# Reshaping an antibody Fv for centromere protein X

The target is centromere protein X from Otophysi, and the binder is an antibody Fv with a heavy and a light chain.

Target sequence: MAGQEREVVFKKETVSKLLMMFFKDDKSKVSNDTVILMAEMLRIFVIEATRRAIKQAENEDCVGVDLEHVEKILPQLLLDF

Starting design: VH: QVQLVQSGAEVKKPGSSVKVSCKASGGSLSNFAVSWVRQAPGQGLEWMGWIHPGAGKTNYAQKFQGRVIITADESSNTAYMELNSLKSEDTAVYYCAKRLNILELFLESRTGRKFDIWGQGTMVTVSS VL: DIVLTQTPLSLPVSLGDQASISCRSSQSLEGLSVYTQLHWYLQKPGQSPKLLIYKVSDRASGVPDRFSGSGSGTDFTLKISRVEAEDLGVYFCSQAVFGESPTFGAGTKLELK

Here is the predicted structure of the unmutated complex.
Amino acid sequence: MAGQEREVVFKKETVSKLLMMFFKDDKSKVSNDTVILMAEMLRIFVIEATRRAIKQAENEDCVGVDLEHVEKILPQLLLDF
Amino acid sequence: QVQLVQSGAEVKKPGSSVKVSCKASGGSLSNFAVSWVRQAPGQGLEWMGWIHPGAGKTNYAQKFQGRVIITADESSNTAYMELNSLKSEDTAVYYCAKRLNILELFLESRTGRKFDIWGQGTMVTVSS
Amino acid sequence: DIVLTQTPLSLPVSLGDQASISCRSSQSLEGLSVYTQLHWYLQKPGQSPKLLIYKVSDRASGVPDRFSGSGSGTDFTLKISRVEAEDLGVYFCSQAVFGESPTFGAGTKLELK
């Protein structure tokens, strides 16, 4: 339910600064709604990658998730995303 | 935005082959997977396979493995489904449909844009 | 393949009735992706299927709020709170779990008594 799912998010300030890096003019703006959308999209990507990497590690009988597990699932994840 | 337009109806003899085209517009076929789904008269929907042209990947339903060939031509923005060794039970409407990805499922819930895109269907009749 | 079993296969109604359609999967659709890939389509005569509900409970754009989806695990339900004439047709559930072949339920024909 809603209360349990809420709290790990990317900081809006970080996402905003990344989006702003590529403007020529310091007066250019990114809307708050755009920053929120991008932050949520990034969160969804990380969650999906993590779930797939955990499954990959389990299939290989590994105790934890290592870089190799992420590398193995990324090509298919990028197709599905 | 993306639209899928299919080739016209075909009448075929048993033992022959059919190749149905599915032309995309409003978006590049390289950016999404296309599924082929058929529906025999009075029956439900049957997934046949999909192709992701940009990744060069195809998957086929086990029932159709060995009889179906799904291809794409990125230069004409067109996907194709070829079904070989036709039998009367292959009489059906054949649809191409864009497969929804994770980002589109996210965007539809937030923006209300439609990402569910189906071709109009192609009737293939197999008769003596 | 994941088998989807719809019940009922035919659902006669009067306009204004509530309607409920069940879809049961042969294995859990949970835990495989951030989204549970269980969708509902409506197909009217002579038309392609059109997405009605996606991700179990989200209404596609333009779908009125008398349609609702619910469920989890292996059991999913589509409900129509007050059937209108435009709602008549065949309803399909579908799973599109990444890594699996997509499958469809056999369909439920919503028709007037």

The structures and binding effects described here are all model predictions, not measurements, and experiments could turn out differently. Numbering runs sequentially along each chain as shown. "The baseline" is the best design so far, beginning with the starting design.

## CDR-H3 and CDR-L1 around Glu48 and Phe81

What happens when heavy-chain Ile102 to Pro is paired with heavy-chain Leu107 to Ile? Both sit in CDR-H3. Ile102 packs against the target's Glu48, Asp80 and Phe81 and shares a backbone-to-backbone hydrogen bond with Asp80, while Leu107 only grazes Leu37.

Result: predicted binding is much weaker, and the baseline stays. The model finds no placement it trusts for this mutant. Proline is rigid and lacks a backbone N–H, so it may suit this backbone-paired position poorly, though the Leu107 swap could share the blame.

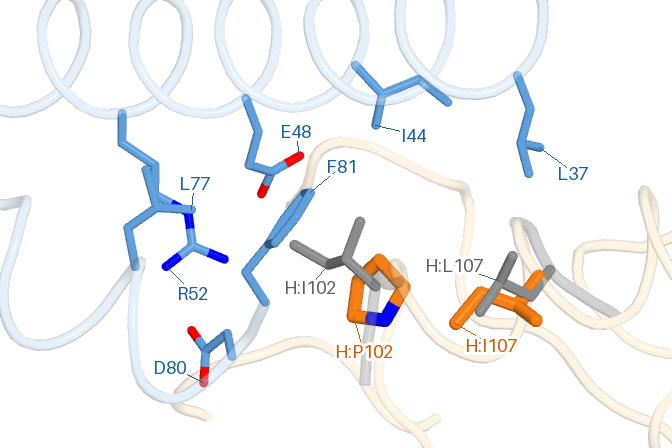
Heavy-chain Ile102 to Pro and Leu107 to Ile, modelled on the earlier pose: old side chains gray, new ones orange, and the target's Leu37, Ile44, Glu48, Arg52, Leu77, Asp80 and Phe81 blue. Dashes in these pictures mark polar contacts in a single prediction; the text counts only contacts that most of the models share.

Can the binder take heavy-chain His52 to Tyr together with light-chain Val34 to Arg? His52, in CDR-H2, packs on the target's Leu79. Val34, in CDR-L1, nestles against Ile44 and Ile47, and its backbone hydrogen-bonds to Glu48.

Result: much weaker predicted binding, again without a trustworthy pose. The baseline is unchanged. A long, charged arginine is probably a poor match for the two isoleucines, but the mutant doesn't separate the two swaps.

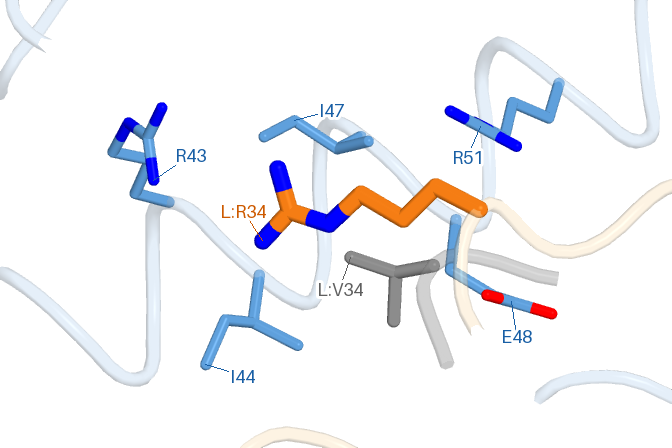
Light-chain Val34 to Arg, modelled on the earlier pose, near the target's Arg43, Ile44, Ile47, Glu48 and Arg51.

What does a smaller trim do, heavy-chain Ile102 to Val alone? The isoleucine's contacts are those described above: Glu48, Asp80 and Phe81, plus the backbone pairing.

Result: predicted binding is weaker, so the baseline holds. Valine keeps the backbone hydrogen bond with Asp80 and still packs on Phe81, but loses its packing on Glu48 and Asp80. The likely reason is size: valine is one carbon shorter and covers less of the target.

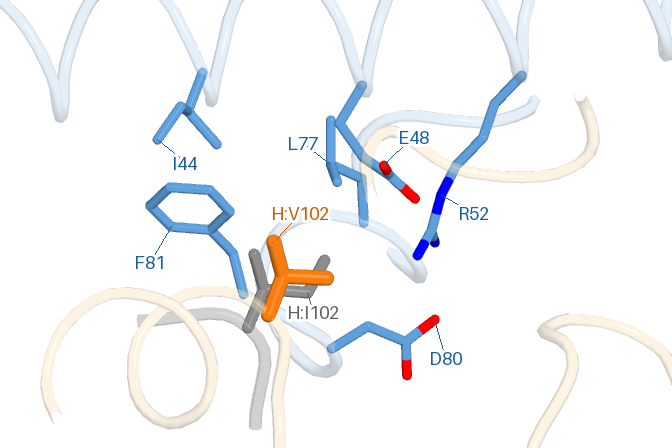
Heavy-chain Ile102 to Val beside the target's Ile44, Glu48, Arg52, Leu77, Asp80 and Phe81.

Would a large aromatic help in CDR-L1, with light-chain Ser33 to Tyr? The serine makes a hydrogen bond to the target's Glu48.

Result: weaker predicted binding, and the baseline remains. Yet the new tyrosine looks busy: it packs on Glu48, hydrogen-bonds to Lys55, and uses its backbone to hydrogen-bond to Arg51. Neighboring light-chain Val34 also gains packing on Glu48. The contacts don't explain the loss; tyrosine's bulk may carry a cost they don't show.

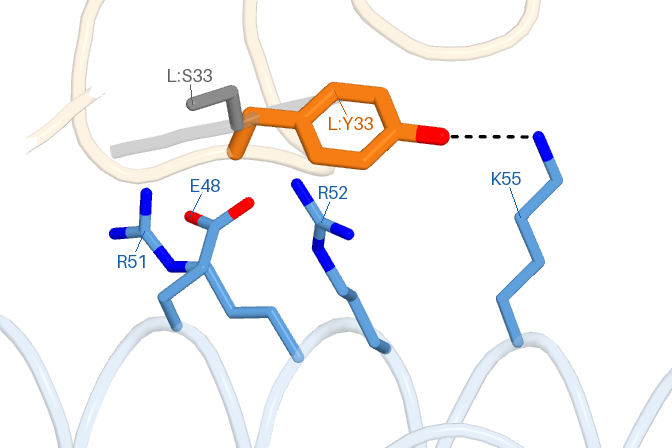
Light-chain Ser33 to Tyr near the target's Glu48, Arg51, Arg52 and Lys55.

## CDR-L3 and the light-chain side of the helices

What does one added hydroxyl do, in light-chain Phe98 to Tyr? Phe98 belongs to CDR-L3 and packs on the target's Asp80.

Result: predicted binding is stronger, and this mutant becomes the new baseline. Tyr98 now packs on Arg52 instead of Asp80, and heavy-chain Ile102 gives up its packing on Asp80. Tyrosine is still aromatic but more polar than phenylalanine, which probably suits these charged surroundings.

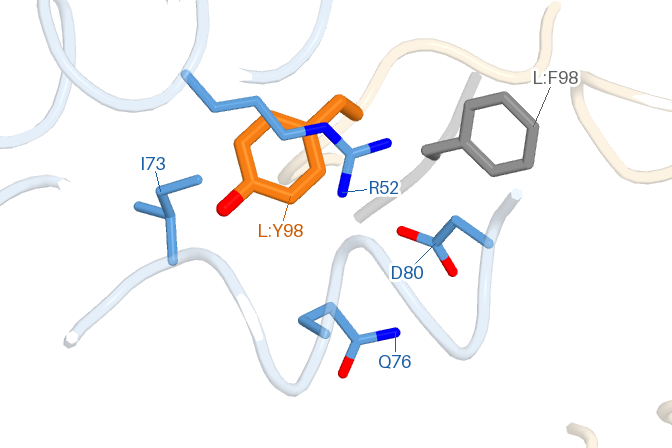
Light-chain Phe98 to Tyr near the target's Arg52, Ile73, Gln76 and Asp80.

How does the design respond to heavy-chain Asn101 to Asp with light-chain Tyr35 to Gln? Asn101, in CDR-H3, packs on the target's Phe81 and hydrogen-bonds to its backbone. Tyr35, in CDR-L1, packs on Ile44.

Result: much weaker predicted binding, with no reliable pose, so the baseline stays. Aspartate adds a negative charge close to the target's own Asp80, a plausible source of repulsion, but the loss of Tyr35's aromatic ring may matter as much.

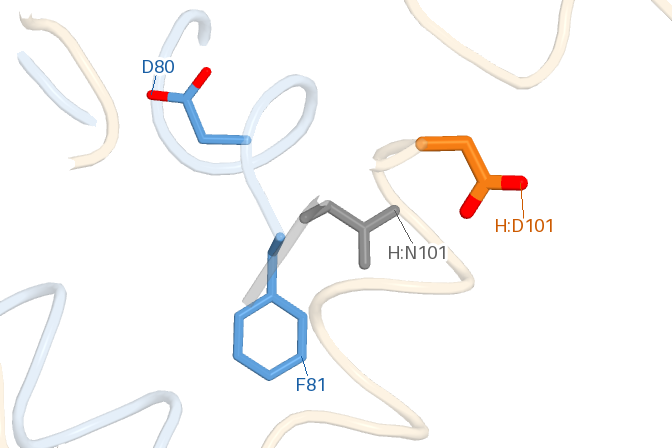
Heavy-chain Asn101 to Asp, modelled on the earlier pose, beside the target's Asp80 and Phe81.

What if two CDR-L1 neighbors change at once, light-chain Val34 to Leu and light-chain Tyr35 to Lys? In the baseline, Val34 packs on Ile44 and Ile47 with a backbone hydrogen bond to Glu48, and Tyr35 covers Ile44.

Result: predicted binding is much weaker and the pose is lost; nothing is carried forward. Lysine puts a positive charge where an aromatic ring had met a greasy isoleucine, which likely hurts. Whether leucine alone would be tolerated is left open.

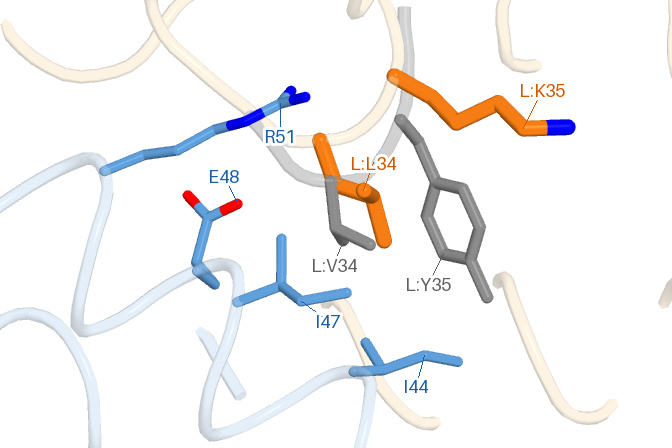
Light-chain Val34 to Leu and Tyr35 to Lys near the target's Ile44, Ile47, Glu48 and Arg51.

## CDR-H2 at Leu79, CDR-L1 near Lys55

Can new charge and new bulk pay off together, with heavy-chain His52 to Trp and light-chain Leu32 to Asp? His52 packs on the target's Leu79, while Leu32 makes only slight contact with Arg51.

Result: predicted binding is about the same, and the baseline is kept. Trp52 still packs on Leu79, and Asp32 forms a salt bridge with Lys55. Heavy-chain Lys57 trades packing on Leu79 for a hydrogen bond to Gln76, and heavy-chain Ile102 regains Asp80. The salt bridge may bring little net gain because both charges must shed water to form it.

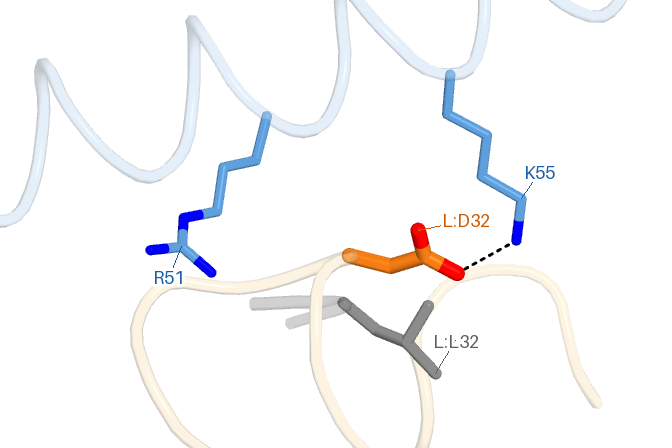
Light-chain Leu32 to Asp near the target's Arg51 and Lys55.

What comes of heavy-chain Ala55 to Val with light-chain Ser33 to Lys? Ala55 is a small CDR-H2 residue packed on the target's Leu79, and Ser33 hydrogen-bonds to Glu48.

Result: much weaker predicted binding, no dependable pose, and no change of baseline. Lysine could in principle attract Glu48, but it also brings positive charge near the target's Arg51 and Lys55, which may repel it. The valine's share is unknown.

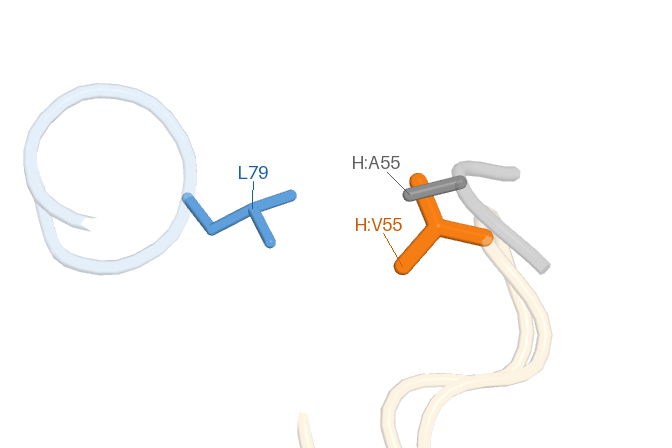
Heavy-chain Ala55 to Val beside the target's Leu79.

## CDR-H3 and CDR-L3 by Asp80 and Phe81

How does heavy-chain Asn101 to Thr fare alongside light-chain Ala96 to Asp? Asn101 packs on the target's Phe81 and hydrogen-bonds to its backbone. Ala96, in CDR-L3, has no steady target contact.

Result: predicted binding is stronger, and the mutant is the new baseline. Thr101 keeps the hydrogen bond to Phe81's backbone and packs on both Asp80 and Phe81. Lys57 hydrogen-bonds to Gln76, and heavy-chain Leu103 pairs backbone to backbone with Phe81. Threonine is small and polar yet has a methyl group for packing, a likely advantage here. Asp96 still touches nothing, but its contribution can't be excluded.

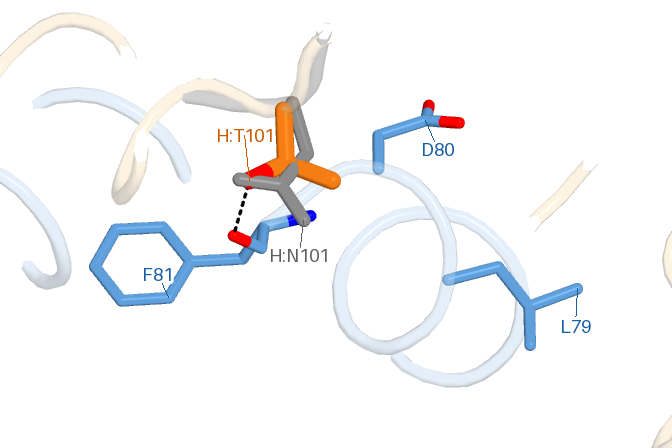
Heavy-chain Asn101 to Thr near the target's Leu79, Asp80 and Phe81.

What do heavy-chain Arg99 to Met and light-chain Tyr98 to Gly do as a pair? Arg99, in CDR-H3, forms a salt bridge with the target's Asp80, and Tyr98 packs on Arg52.

Result: weaker predicted binding; the baseline stands. Met99 has no steady contact, Gly98 only skims Arg52 and Asp80, and Leu103's backbone hydrogen bond with Phe81 disappears. Losing a charge partner for Asp80 and an aromatic ring beside Arg52 probably both count, in unknown proportion.

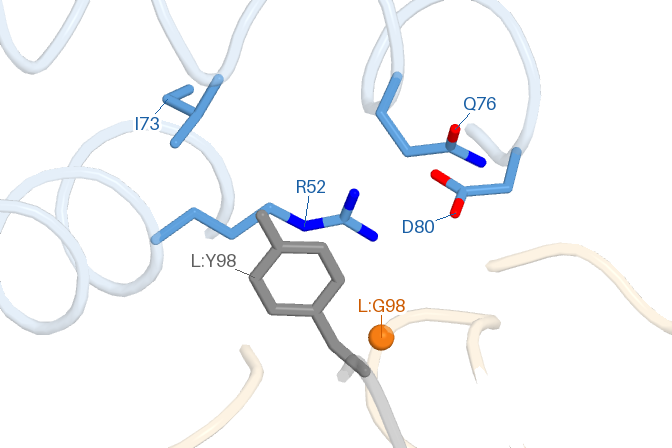
Light-chain Tyr98 to Gly near the target's Arg52, Ile73, Gln76 and Asp80.

Does stiffening CDR-L3 matter, with light-chain Ser101 to Pro? This serine has no steady contact with the target.

Result: predicted binding is essentially unchanged, so the baseline is retained. Pro101 doesn't reach the target either, which fits the flat outcome.

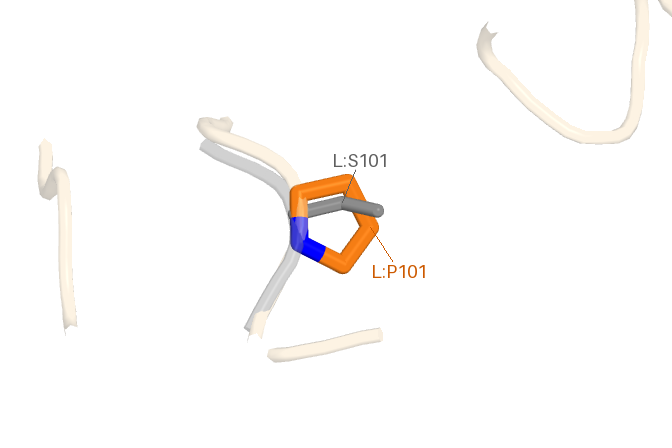
Light-chain Ser101 to Pro, with no target residue close enough to be drawn.

## Small residues and backbone contacts

Is there room for heavy-chain Ala55 to His and light-chain Gly31 to Thr? Ala55 packs on the target's Leu79. Gly31, in CDR-L1, hydrogen-bonds to Arg51 through its backbone.

Result: weaker predicted binding, with the baseline left in place. His55 still packs on Leu79, but Thr31 has no steady contact and Lys57 loses its hydrogen bond to Gln76. There are gains too: heavy-chain Leu107 packs on Leu37, light-chain Leu32 packs on Lys55, and Ser33's backbone hydrogen-bonds to Arg51. They evidently don't compensate; added size at one or both small positions may be the problem.

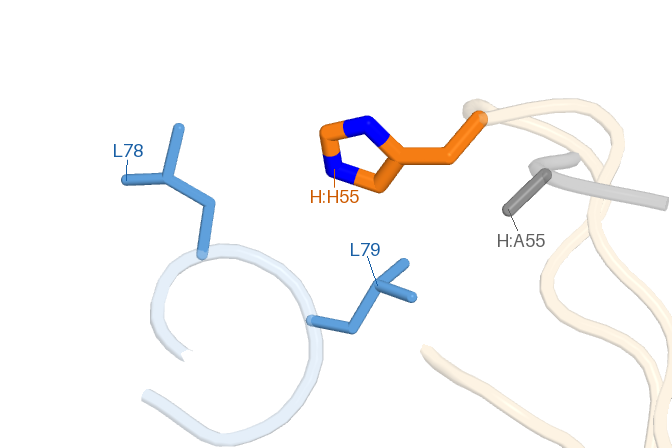
Heavy-chain Ala55 to His beside the target's Leu78 and Leu79.

What about heavy-chain Val34 to Ile with light-chain Val34 to Pro? The heavy-chain valine, in CDR-H1, lacks steady target contact. Its light-chain namesake packs on Ile44 and Ile47, with a backbone hydrogen bond to Glu48.

Result: predicted binding is weaker, and the baseline persists. Pro34 packs on Ile47, Glu48 and Arg51, but loses Ile44 and the backbone hydrogen bond. Heavy-chain Ile102 regains packing on Asp80. Proline's missing N–H is a likely handicap, though the heavy-chain swap isn't ruled out.

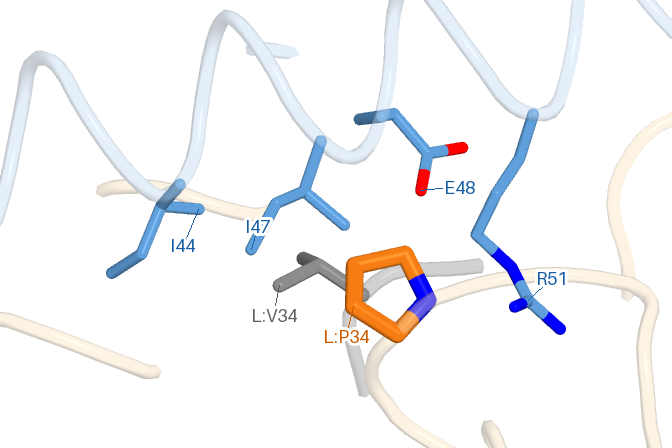
Light-chain Val34 to Pro near the target's Ile44, Ile47, Glu48 and Arg51.

## CDR-H3 across Leu37, Glu40, Met41 and Ile44

Can a flexible side chain replace a ring, with heavy-chain Phe106 to Met and light-chain Glu30 to Ser? Phe106 packs on the target's Leu37, Glu40, Met41 and Ile44. Glu30, in CDR-L1, has no steady contact.

Result: stronger predicted binding, and a new baseline. Met106 covers the same four residues, while Leu107 now packs on Leu37 and heavy-chain Arg110 on Glu40. Methionine's flexibility may let it fit this mostly greasy patch more easily, but Ser30 came along and could contribute.

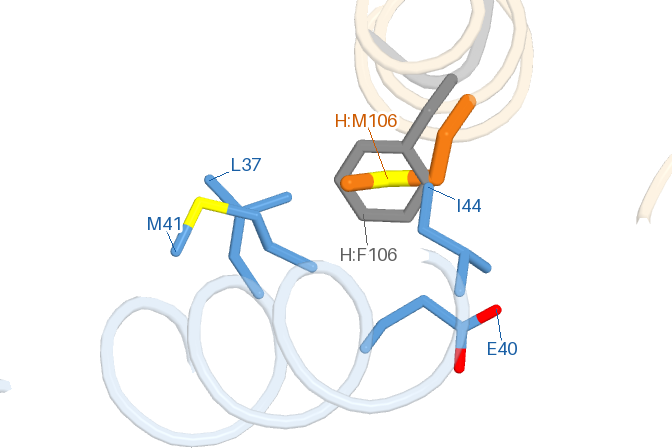
Heavy-chain Phe106 to Met across the target's Leu37, Glu40, Met41 and Ile44.

What follows from heavy-chain Leu107 to Phe plus light-chain Gly31 to Leu? Leu107 packs on the target's Leu37, and Gly31's backbone hydrogen-bonds to Arg51.

Result: predicted binding is much weaker, and the baseline stays put. Oddly, Phe107 still packs on Leu37 and Leu31 keeps the backbone hydrogen bond. The contacts don't account for the drop; both new side chains are larger, so crowding is one possibility.

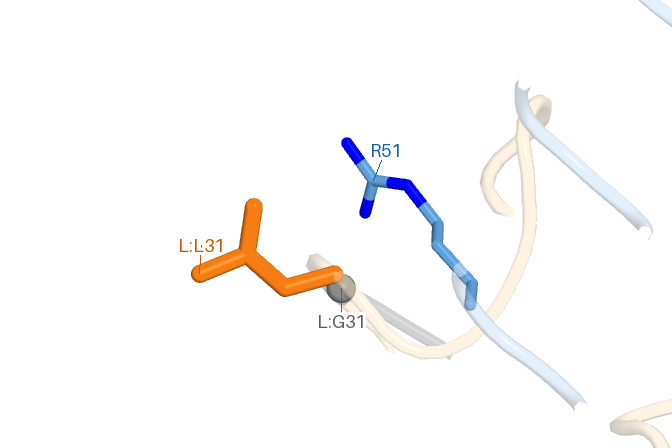
Light-chain Gly31 to Leu beside the target's Arg51.

What if the ring returns, with heavy-chain Met106 to Phe, alongside heavy-chain Lys114 to Gln? Met106 packs on Leu37, Glu40, Met41 and Ile44; Lys114, also in CDR-H3, has no steady contact.

Result: weaker predicted binding, so the baseline keeps Met106. Phe106 touches the same four residues, and Gln114 none. The contacts can't tell the two apart, but methionine's flexibility remains a reasonable guess, with the Lys114 swap as a caveat.

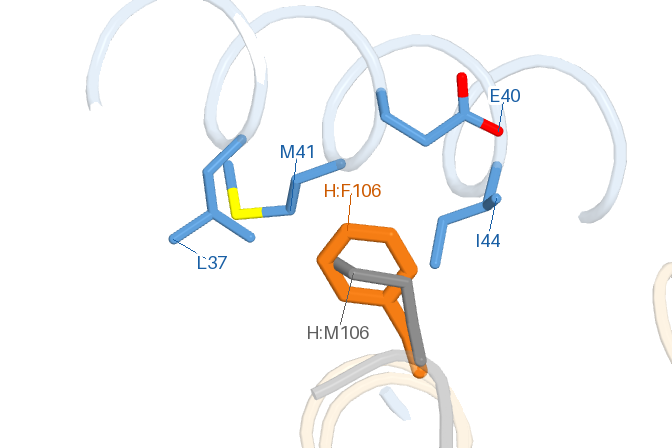
Heavy-chain Met106 to Phe across the target's Leu37, Glu40, Met41 and Ile44.

Finally, how do heavy-chain Ile102 to Tyr and light-chain Tyr35 to Ser combine? Ile102 packs on the target's Glu48 and Phe81 and pairs through its backbone with Asp80. Tyr35 packs on Ile44.

Result: much weaker predicted binding, and the baseline is not replaced. Tyr102 keeps those contacts and adds a hydrogen bond to Glu48, but Ser35 has no steady contact and Leu103 loses its backbone pairing with Phe81. Serine is too small to replace the ring over Ile44, a probable part of the cost.

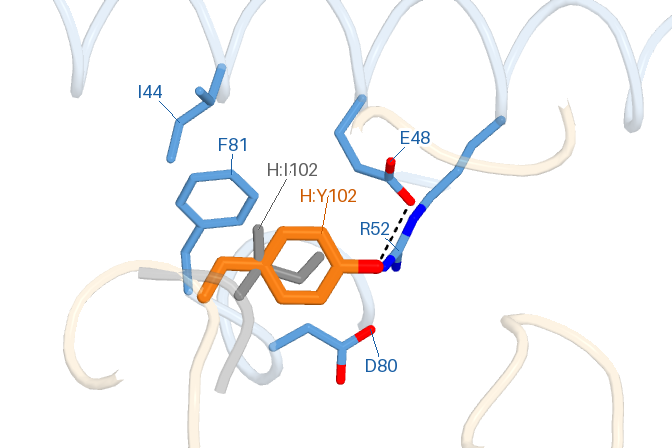
Heavy-chain Ile102 to Tyr near the target's Ile44, Glu48, Arg52, Asp80 and Phe81.

## The best design and what this target wants

The overall best is the baseline carrying heavy-chain Thr101 and Met106 with light-chain Ser30, Asp96 and Tyr98. Its predicted binding is much stronger than the starting design's.

Final design: VH: QVQLVQSGAEVKKPGSSVKVSCKASGGSLSNFAVSWVRQAPGQGLEWMGWIHPGAGKTNYAQKFQGRVIITADESSNTAYMELNSLKSEDTAVYYCAKRLTILELMLESRTGRKFDIWGQGTMVTVSS VL: DIVLTQTPLSLPVSLGDQASISCRSSQSLSGLSVYTQLHWYLQKPGQSPKLLIYKVSDRASGVPDRFSGSGSGTDFTLKISRVEAEDLGVYFCSQDVYGESPTFGAGTKLELK

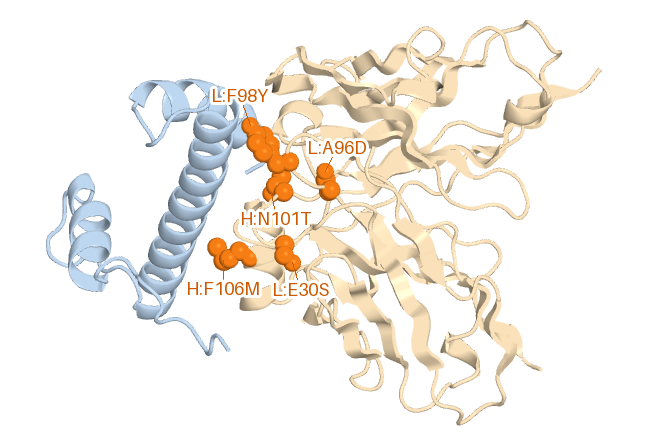
The whole final complex, target pale blue and binder pale orange, with side chains that differ from the start as orange spheres.

The predictions favor a heavy-chain CDR-H3 that does three jobs. Near the target's Asp80 and Phe81, they favor a small polar residue at 101, isoleucine at 102 and, less certainly, a positive charge at 99. Shortening Ile102 to valine weakens predicted binding by itself; proline and tyrosine there also did poorly, but with partners. Over Leu37, Met41 and Ile44, methionine at 106 is favored over phenylalanine in both directions, though each time with a second swap.

On the light chain, they favor valine at 34 and an aromatic at 35 against Ile44; every replacement tried at either position lost ground, always in company. Tyrosine at 98 beats phenylalanine on its own. Serine at 33 beats tyrosine on its own, and glycine at 31 is the safer choice.

In CDR-H2, small Ala55 seems best left alone, while position 52 appears to tolerate tryptophan against Leu79. The things to avoid are charge against the isoleucines, extra negative charge beside Asp80, and bulk at the small positions. A longer list of contacts is no guarantee of stronger predicted binding.